The target is the ribosomal silencing factor RsfS from Bacillota.

Target sequence: MDTENFKNEIVEVLKEKKAKDLISIEVRDVTTLTDYFVICTGTSDRHRKSMADDVQEKAEALGMTVSMPVEGYNQSKWILIDCMDVVVNIFEKETRSRYNLEKLWSDGVLEEIRENNKEEKK

Starting nanobody, numbered sequentially along the chain: QLQLVESGGGLVQAGGSMRLSCAASGTIGNYLLGWHRQAPGKQRELVARIRSDGSTYDDSVKGRFTISRDNTKNTVYLQMNSLKVEDTAVYYCAAGTLSSWILPGNGGEYWGQGTQVTVSS

Computed backbone of the complex, before any changes:
């Protein structure tokens, strides 16, 4: 599967799960670590774990590799899901502000993801 | 606490092959592991990284370099084929949690002292 399409599928899972402040940063020209960071905020430990579970399930259903174990799952302040070409970061709000990956990786190409209900037509 | 020791560097002619090894003092288990290199006058760059299920490579080495690991020997390897003069650098093995690779100081918690690779024309 094309990496951009895979990233978009993961973004859709997170949108459906009501992830807050969902963004992606394309870093393929900045680092060898990955092609995309996907970054979002969850409102509770359960919400963050549920999002992480659904991301893993979606990646596996698409036949993509998820490197185990999922870092930070138990503490649920910063859950990191390594899908090779896409690294998903699910943060608690205060932890996200402390690390500020958006600033750290500002040489990448940032995309802010709109919530589904804001794009809904009636 | 984890000690990393690189070996296998040296002098090689362009077009040749070389295999680097990185021996760890303990289990490399679930760590993300990788090789960086630093050429004279350049910044250190991540060349390849590996975790249990997969690897990624810098575009400059794709198809020529292969990273691998042997968990029973706690060792990471970098097989380098079709070597170019531009591959001349000190090569460093690194290990750590995924977050340690994302955060400042970049590339992991634990580092080896490096091994010199010199590719002559």
């Amino acid at each position: 599967m094309d990496t951009e399409n895979f990233k978009n599928e993961i973004v859709e899972v997170l949108k459906e799960k009501k992830a807050k402040d969902l963004i992606s940063i394309e870093v393929r020209d900045v680092t060898t670590l990955t092609d995309y960071f996907v970054i979002c905020t969850g409102t509770s430990d359960r919400h963050r774990k549920s999002m992480a579970d659904d991301v893993q399930e979606k990646a596996e259903a698409l036949g993509m590799t998820v490197s185990m174990p999922v870092e930070g799952y138990n503490q649920s302040k910063w859950i990191l899901i390594d899908c090779m070409d896409v690294v998903v970061n699910i943060f608690e709000k205060e932890t996200r502000s402390r690390y500020n990956l958006e600033k750290l990786w500002s040489d990448g190409v940032l995309e802010e993801i709109r919530e589904n209900n804001k794009e809904e037509k009636k | 606490q984890l000690q990393l020791v690189e070996s296998g560097g040296g002098l090689v002619q362009a077009g040749g092959s070389m295999r680097l090894s990185c021996a760890a003092s303990g289990t490399i288990g679930n760590y993300l592991l990788g090789w960086h290199r630093q050429a004279p006058g350049k910044q250190r760059e991540l060349v390849a990284r590996i975790r249990s299920d997969g690897s990624t490579y810098d575009d400059s080495v794709k198809g020529r370099f292969t990273i691998s690991r042997d968990n029973t020997k706690n060792t990471v390897y970098l097989q380098m084929n079709s070597l170019k003069v531009e591959d001349t650098a000190v090569y460093y093995c690194a290990a750590g949690t995924l977050s340690s690779w994302i955060l400042p100081g970049n590339g992991g918690e634990y580092w080896g002292q490096g091994t010199q690779v010199t590719v002559s024309s």

All structures and changes in binding described here were predicted by computer, and none was measured in an experiment.

## Candidate 1: P104E

The edit P104E, in the binder's CDR3, left predicted binding essentially unchanged. The proline had rested against target Leu104, whereas the glutamate found no lasting partner. This small hydrophobic contact therefore seemed dispensable, although gains elsewhere, such as binder Leu98 reaching target Leu33, may have offset its loss. The starting design remained the running best.

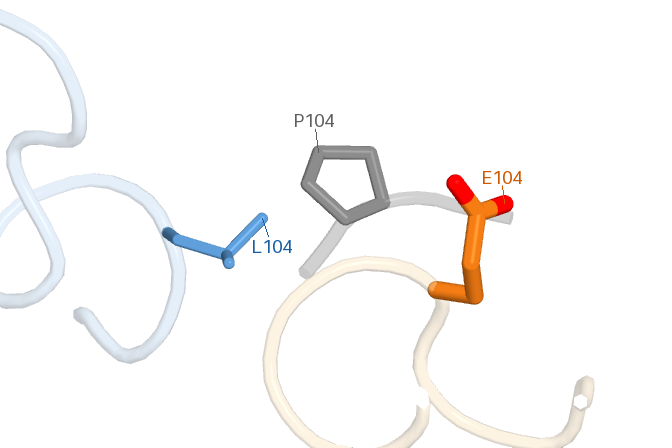
P104E beside target Leu104, with the old side chain in gray, the new one in orange and the target in blue. The close-ups each come from a single predicted structure, whose polar contacts are dashed; some don't hold up in repeat predictions, and the text doesn't count them.

## Candidate 2: S99R and P104G

Combining S99R and P104G in CDR3 lowered predicted affinity. Binder Arg99 kept the backbone hydrogen bond to target Glu71, but traded the serine's side-chain bond to that residue for one to the backbone of target Trp78. Binder Gly104 lost hold of target Leu104. Since the edits came together, neither could be blamed alone.

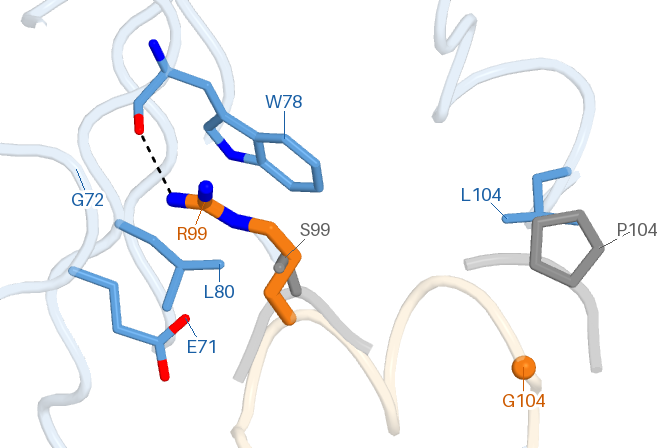
S99R and P104G with target Glu71, Trp78, Leu80 and Leu104.

## Candidate 3: L98A

The CDR3 edit L98A was predicted to be severely damaging. The leucine had lain against target Leu80 and Asp82 while its backbone bonded to target Glu71. With alanine, the binder could not be placed reliably, so no new contacts could be read. The size of the drop suggested that the leucine's nonpolar bulk anchored the loop.

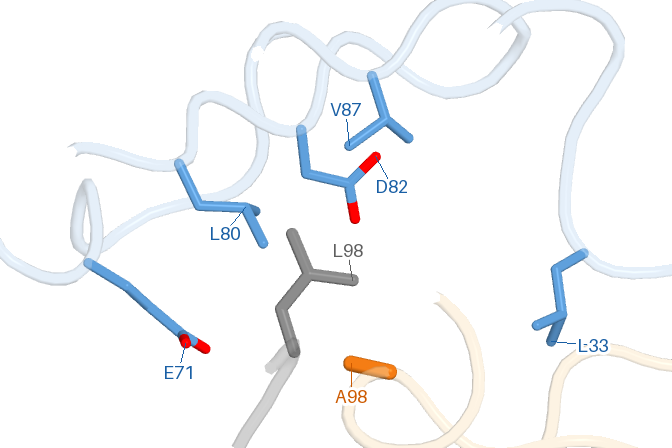
L98A among target Leu33, Glu71, Leu80, Asp82 and Val87.

## Candidate 4: T97M and S99K

Together, T97M and S99K in CDR3 were predicted to be tolerated. Binder residue 97 only grazed the target in either form, and Lys99 gave up the serine's hydrogen bonds to target Glu71. The binder shifted, bringing its framework Leu46 to target Arg28 and Asp29, which may have compensated. The edits were not kept.

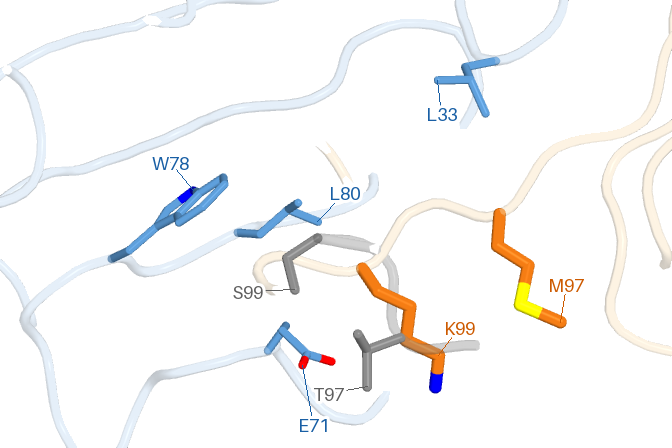
T97M and S99K with target Leu33, Glu71, Trp78 and Leu80.

## Candidate 5: S52D

With S52D in CDR2, predicted affinity was higher. The serine had only brushed target Ser67 and Met68, and the aspartate made no stable contact, so the benefit was probably indirect. Its binder neighbours engaged more closely: Arg51 pressed against target Asp82, and Asp53 hydrogen-bonded to target Ser67. This candidate became the running best.

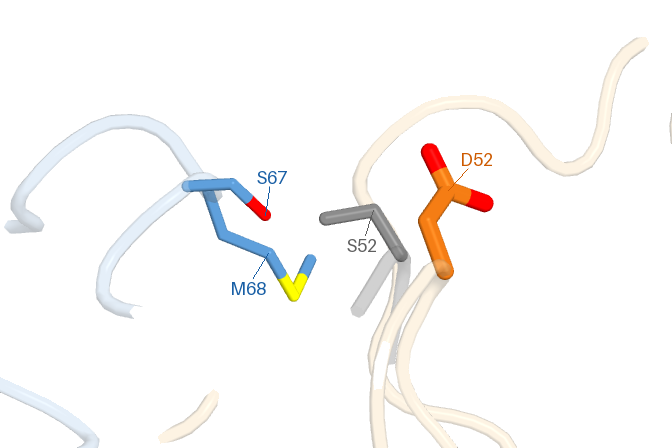
S52D near target Ser67 and Met68.

## Candidate 6: P104Y

The candidate carrying P104Y in CDR3 ranked lower than the running best. Tyrosine did not replace the proline's contact with target Leu104, and binder Asn106 parted from target Trp105. Glutamate had also given up the proline's contact without penalty, so the likelier problem was a bulky ring disturbing the loop.

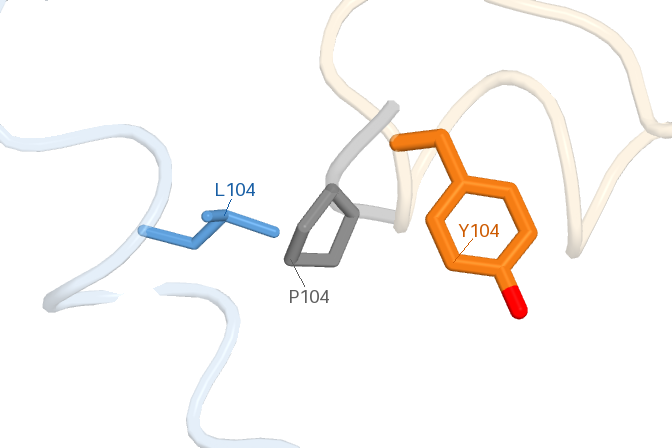
P104Y beside target Leu104.

## Candidate 7: Y31T

In CDR1, Y31T reduced predicted binding. Neither tyrosine nor threonine touched the target consistently, so direct contacts did not explain the result. The aromatic ring may have supported the binder's own loop structure.

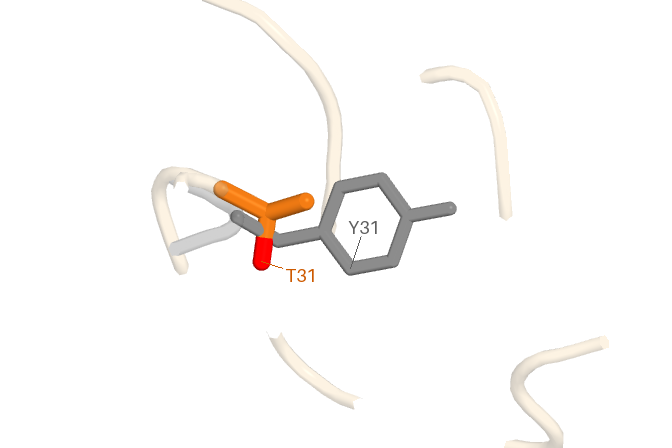
Y31T, with no target residue close enough to be drawn.

## Candidate 8: R49V

The CDR2 edit R49V was predicted to be advantageous. The arginine had formed a salt bridge with target Asp82 and hydrogen bonds to the backbones of target Leu33 and Met84. Valine kept only a nonpolar contact with Leu33.

Binder Arg51, however, already paired with that aspartate and now took over the bond to the Leu33 backbone. Plausibly, the arginines had been crowding the same acidic site, and a compact, neutral residue relieved the competition. R49V joined S52D in the running best.

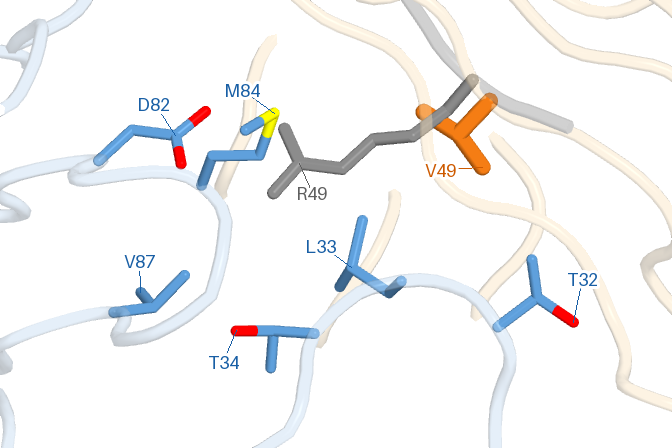
R49V with target Thr32, Leu33, Asp82 and Met84.

## Candidate 9: V49R and L98A

Predicted affinity was far lower when V49R in CDR2 was combined with L98A in CDR3. The restored arginine bonded to the backbone of target Leu33, while binder Arg51 lost that bond. Binder Ala98 still reached target Glu71 and Leu80, but no longer Leu33, Asp82 or Val87. Earlier single edits had favored both valine and leucine, so both replacements probably contributed.

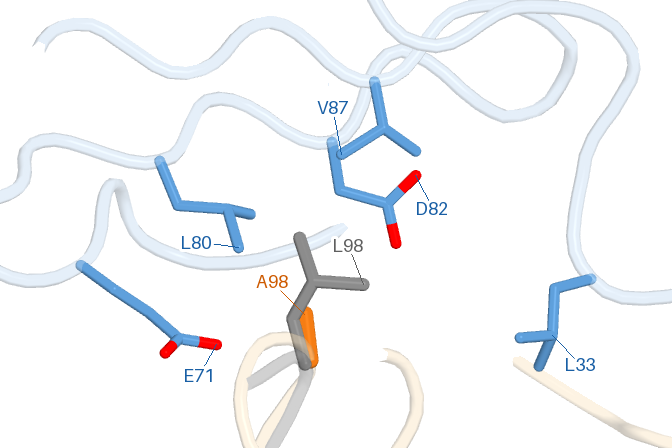
L98A with target Leu33, Glu71, Leu80, Asp82 and Val87.

## Candidate 10: W101M and L103H

The CDR3 pair W101M and L103H sharply reduced predicted binding. Methionine still met target Leu33, as the tryptophan had. Histidine stayed on target Tyr99 but left Trp78 for target Leu101 and Leu104, and binder Ile102 also lost Trp78. A poorer fit to this hydrophobic surface was a reasonable explanation, though the share of each edit remained unknown.

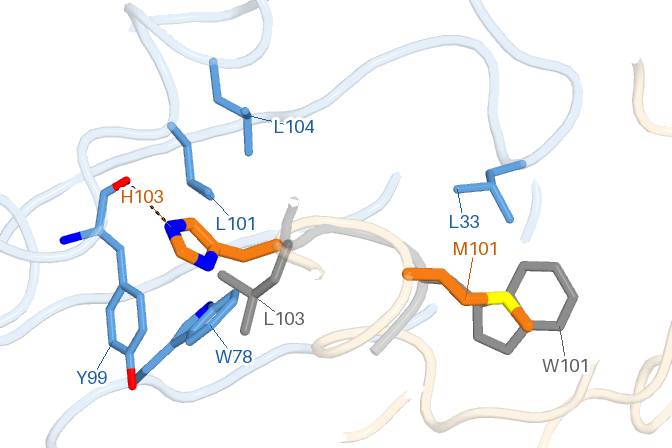
W101M and L103H with target Leu33, Trp78, Tyr99, Leu101 and Leu104.

## Candidate 11: G54Y and S99K

With G54Y in CDR2 and S99K in CDR3, the candidate ranked far lower. The binder docked differently, its Tyr54 lying on target Leu104, Ser106 and Asp107. Binder Lys99 formed a salt bridge with target Asp82 in place of the serine's bonds to target Glu71. Lysine had been tolerated in candidate 4, which cast suspicion on the tyrosine without isolating it.

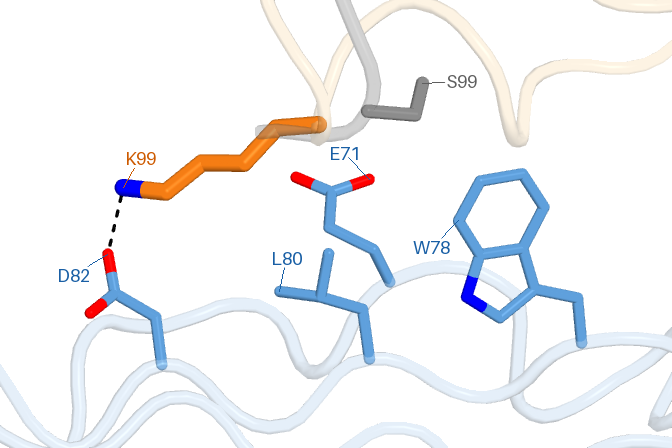
S99K with target Glu71, Trp78, Leu80 and Asp82.

## Candidate 12: R51G

On its own, R51G in CDR2 was predicted to be damaging. The arginine had supplied the salt bridge to target Asp82, a hydrogen bond to the backbone of target Leu33 and packing against target Met84. Glycine merely skimmed target Ser67 and Met68. New contacts elsewhere apparently could not make up for the missing charged side chain.

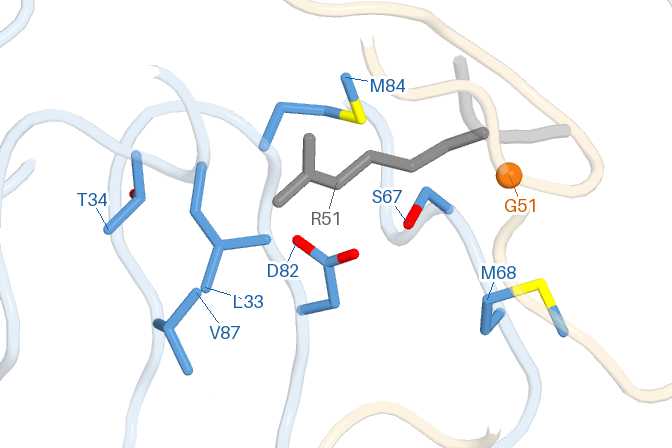
R51G with target Leu33, Ser67, Met68, Asp82 and Met84.

## Candidate 13: N30F and L98I

Pairing N30F in CDR1 with L98I in CDR3 gave lower predicted affinity. Phenylalanine settled against target Met68 and Pro69, which the asparagine had hardly reached. Isoleucine preserved contact with target Leu33, Leu80 and Val87, but lost Asp82 and the backbone hydrogen bond to Glu71. Branching close to the backbone may have suited the loop poorly, although the phenylalanine could also have been responsible.

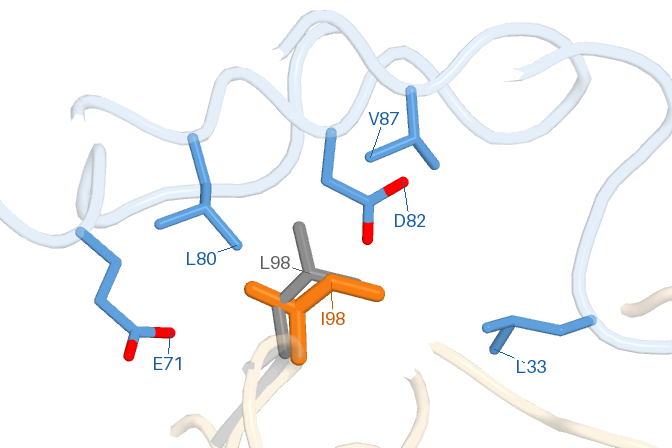
L98I among target Leu33, Glu71, Leu80, Asp82 and Val87.

## Candidate 14: R51Q and Y57K

The CDR2 edits R51Q and Y57K greatly reduced predicted binding. Glutamine could hydrogen-bond to target Asp82 but, being neutral, could not maintain the salt bridge. Lysine paired with target Asp35, whereas the tyrosine had only grazed target Thr32. Together with R51G, this suggested that a positive charge beside Asp82 mattered, though a cost from Y57K could not be excluded.

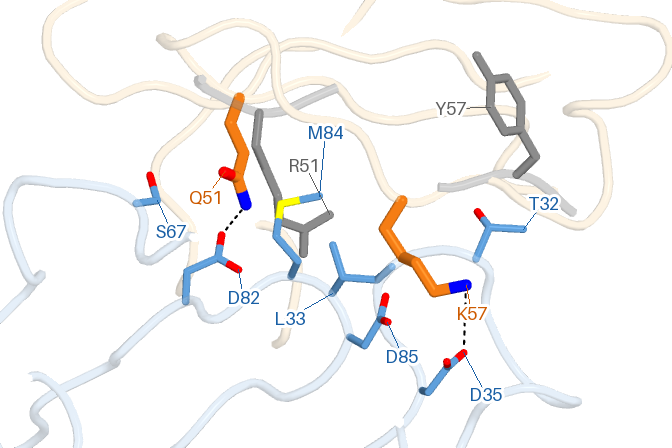
R51Q and Y57K with target Thr32, Leu33, Asp35, Asp82 and Met84.

## Candidate 15: D52S and D53G

The CDR2 edits D52S and D53G improved predicted binding. Before, binder Asp52 had scarcely met target Met68, and binder Asp53 had leaned on target Thr65. Now the serine hydrogen-bonded to target Ser67 through both backbone and side chain, and also to the backbone of Met68. The glycine's backbone bonded to Ser67 as well.

The same serine had made none of these bonds in the starting design, so the flexible glycine may have let the turn approach more closely. Both edits were carried into the running best.

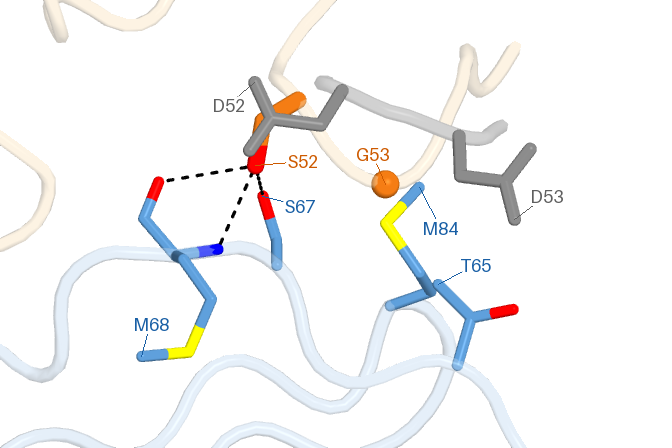
D52S and D53G with target Thr65, Ser67, Met68 and Met84.

## Candidate 16: T56N

After T56N in CDR2, predicted affinity was about the same. Threonine had hydrogen-bonded to the backbone of target Thr32, whereas asparagine rested against that residue and bonded to target Asp85. Binder Ser52 meanwhile lost its bonds to target Ser67. Gains and losses appeared to cancel, and the threonine was retained.

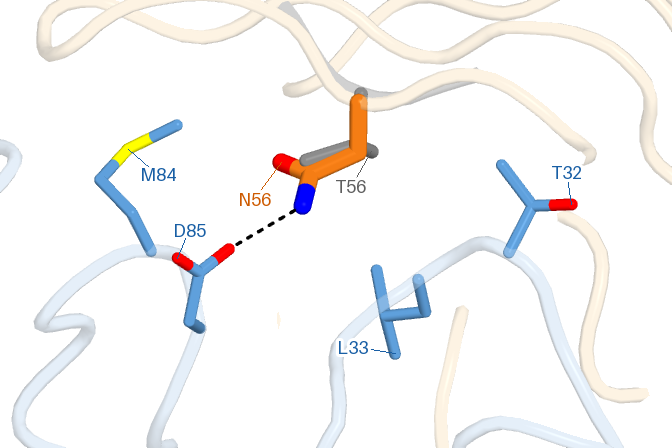
T56N with target Thr32, Leu33, Met84 and Asp85.

## Candidate 17: G54I

Introducing G54I in CDR2 made the candidate rank lower. Isoleucine lay against target Thr65 and Met84, where glycine had made almost no contact. However, binder Ser52 and Gly53 lost their backbone bonds to target Ser67, and Ser52 lost its bond to target Met68. The added bulk probably pushed the turn out of position, a reading also consistent with G54Y.

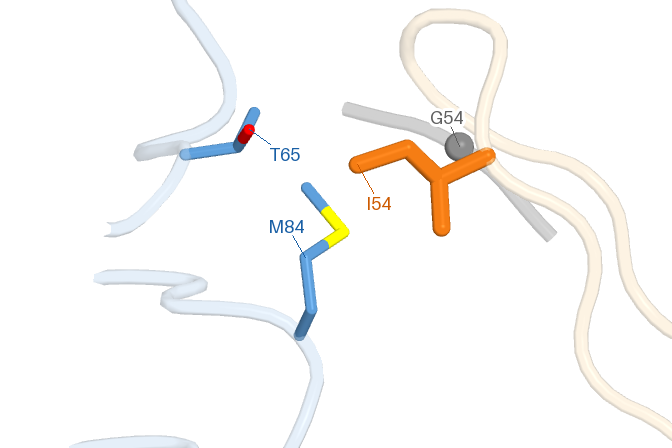
G54I beside target Thr65 and Met84.

## Candidate 18: L103N

The CDR3 edit L103N was predicted to be tolerated. Asparagine kept the leucine's contact with target Tyr99 and exchanged target Trp78 for target Leu104. A hydrophobic side chain thus seemed optional here, hinting that candidate 10 had suffered from W101M, from histidine in particular, or from their combination. The running best did not change.

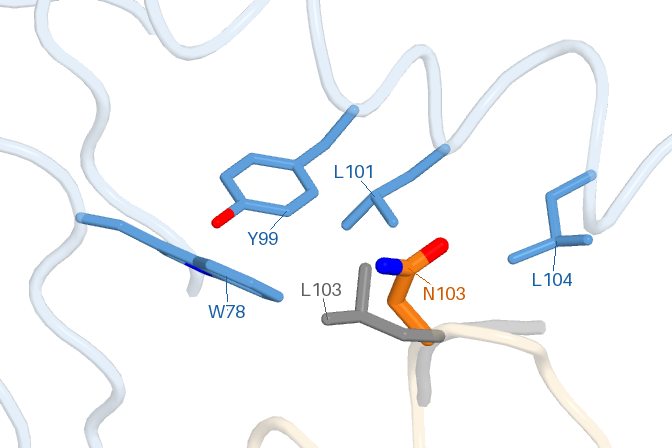
L103N with target Trp78, Tyr99, Leu101 and Leu104.

## What RsfS wants from a binder

Candidate 15 was the best overall and ranked far higher than the starting design, with a confidently predicted interface. Because binder position 52 had returned to serine, its only net edits were R49V and D53G.

Final sequence: QLQLVESGGGLVQAGGSMRLSCAASGTIGNYLLGWHRQAPGKQRELVAVIRSGGSTYDDSVKGRFTISRDNTKNTVYLQMNSLKVEDTAVYYCAAGTLSSWILPGNGGEYWGQGTQVTVSS

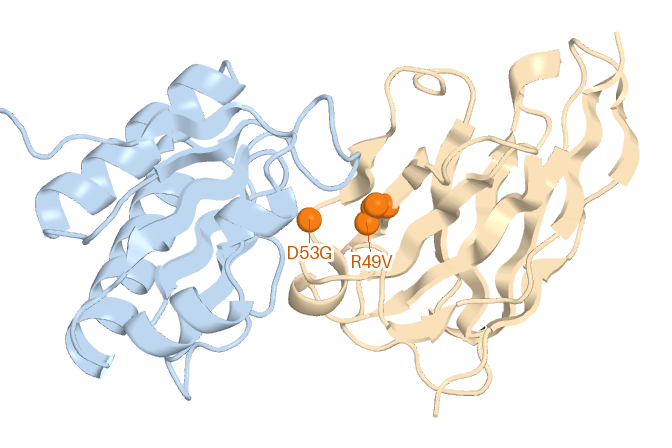
The whole final complex, with the target in pale blue, the binder in pale orange and the side chains that differ from the start as orange spheres.

The predictions favored a CDR3 that covered the target's hydrophobic surface. Binder Leu98 was the clearest anchor, fitting against target Leu33, Leu80 and Asp82 and joining binder Ser99 in hydrogen bonding to target Glu71. Binder Trp101 covered target Leu33. Binder Ile102 sat among target Phe37, Trp78, Leu101 and Trp105, and framework Leu46 met target Thr32 and Leu33, though neither of these binder positions was varied.

In CDR2, the predictions favored arginine at position 51 to pair with target Asp82, with a compact valine at 49 in place of another arginine. They also favored a turn of small residues, Ser52, Gly53 and Gly54, which could bond closely to target Ser67 and Met68.

Binder positions 56 and 103 accepted asparagine, and 104 accepted glutamate, all without predicted gain. The predictions argued against shortening binder Leu98, removing Arg51, adding bulk at 54, placing tyrosine at 104 or exchanging Tyr31 for threonine.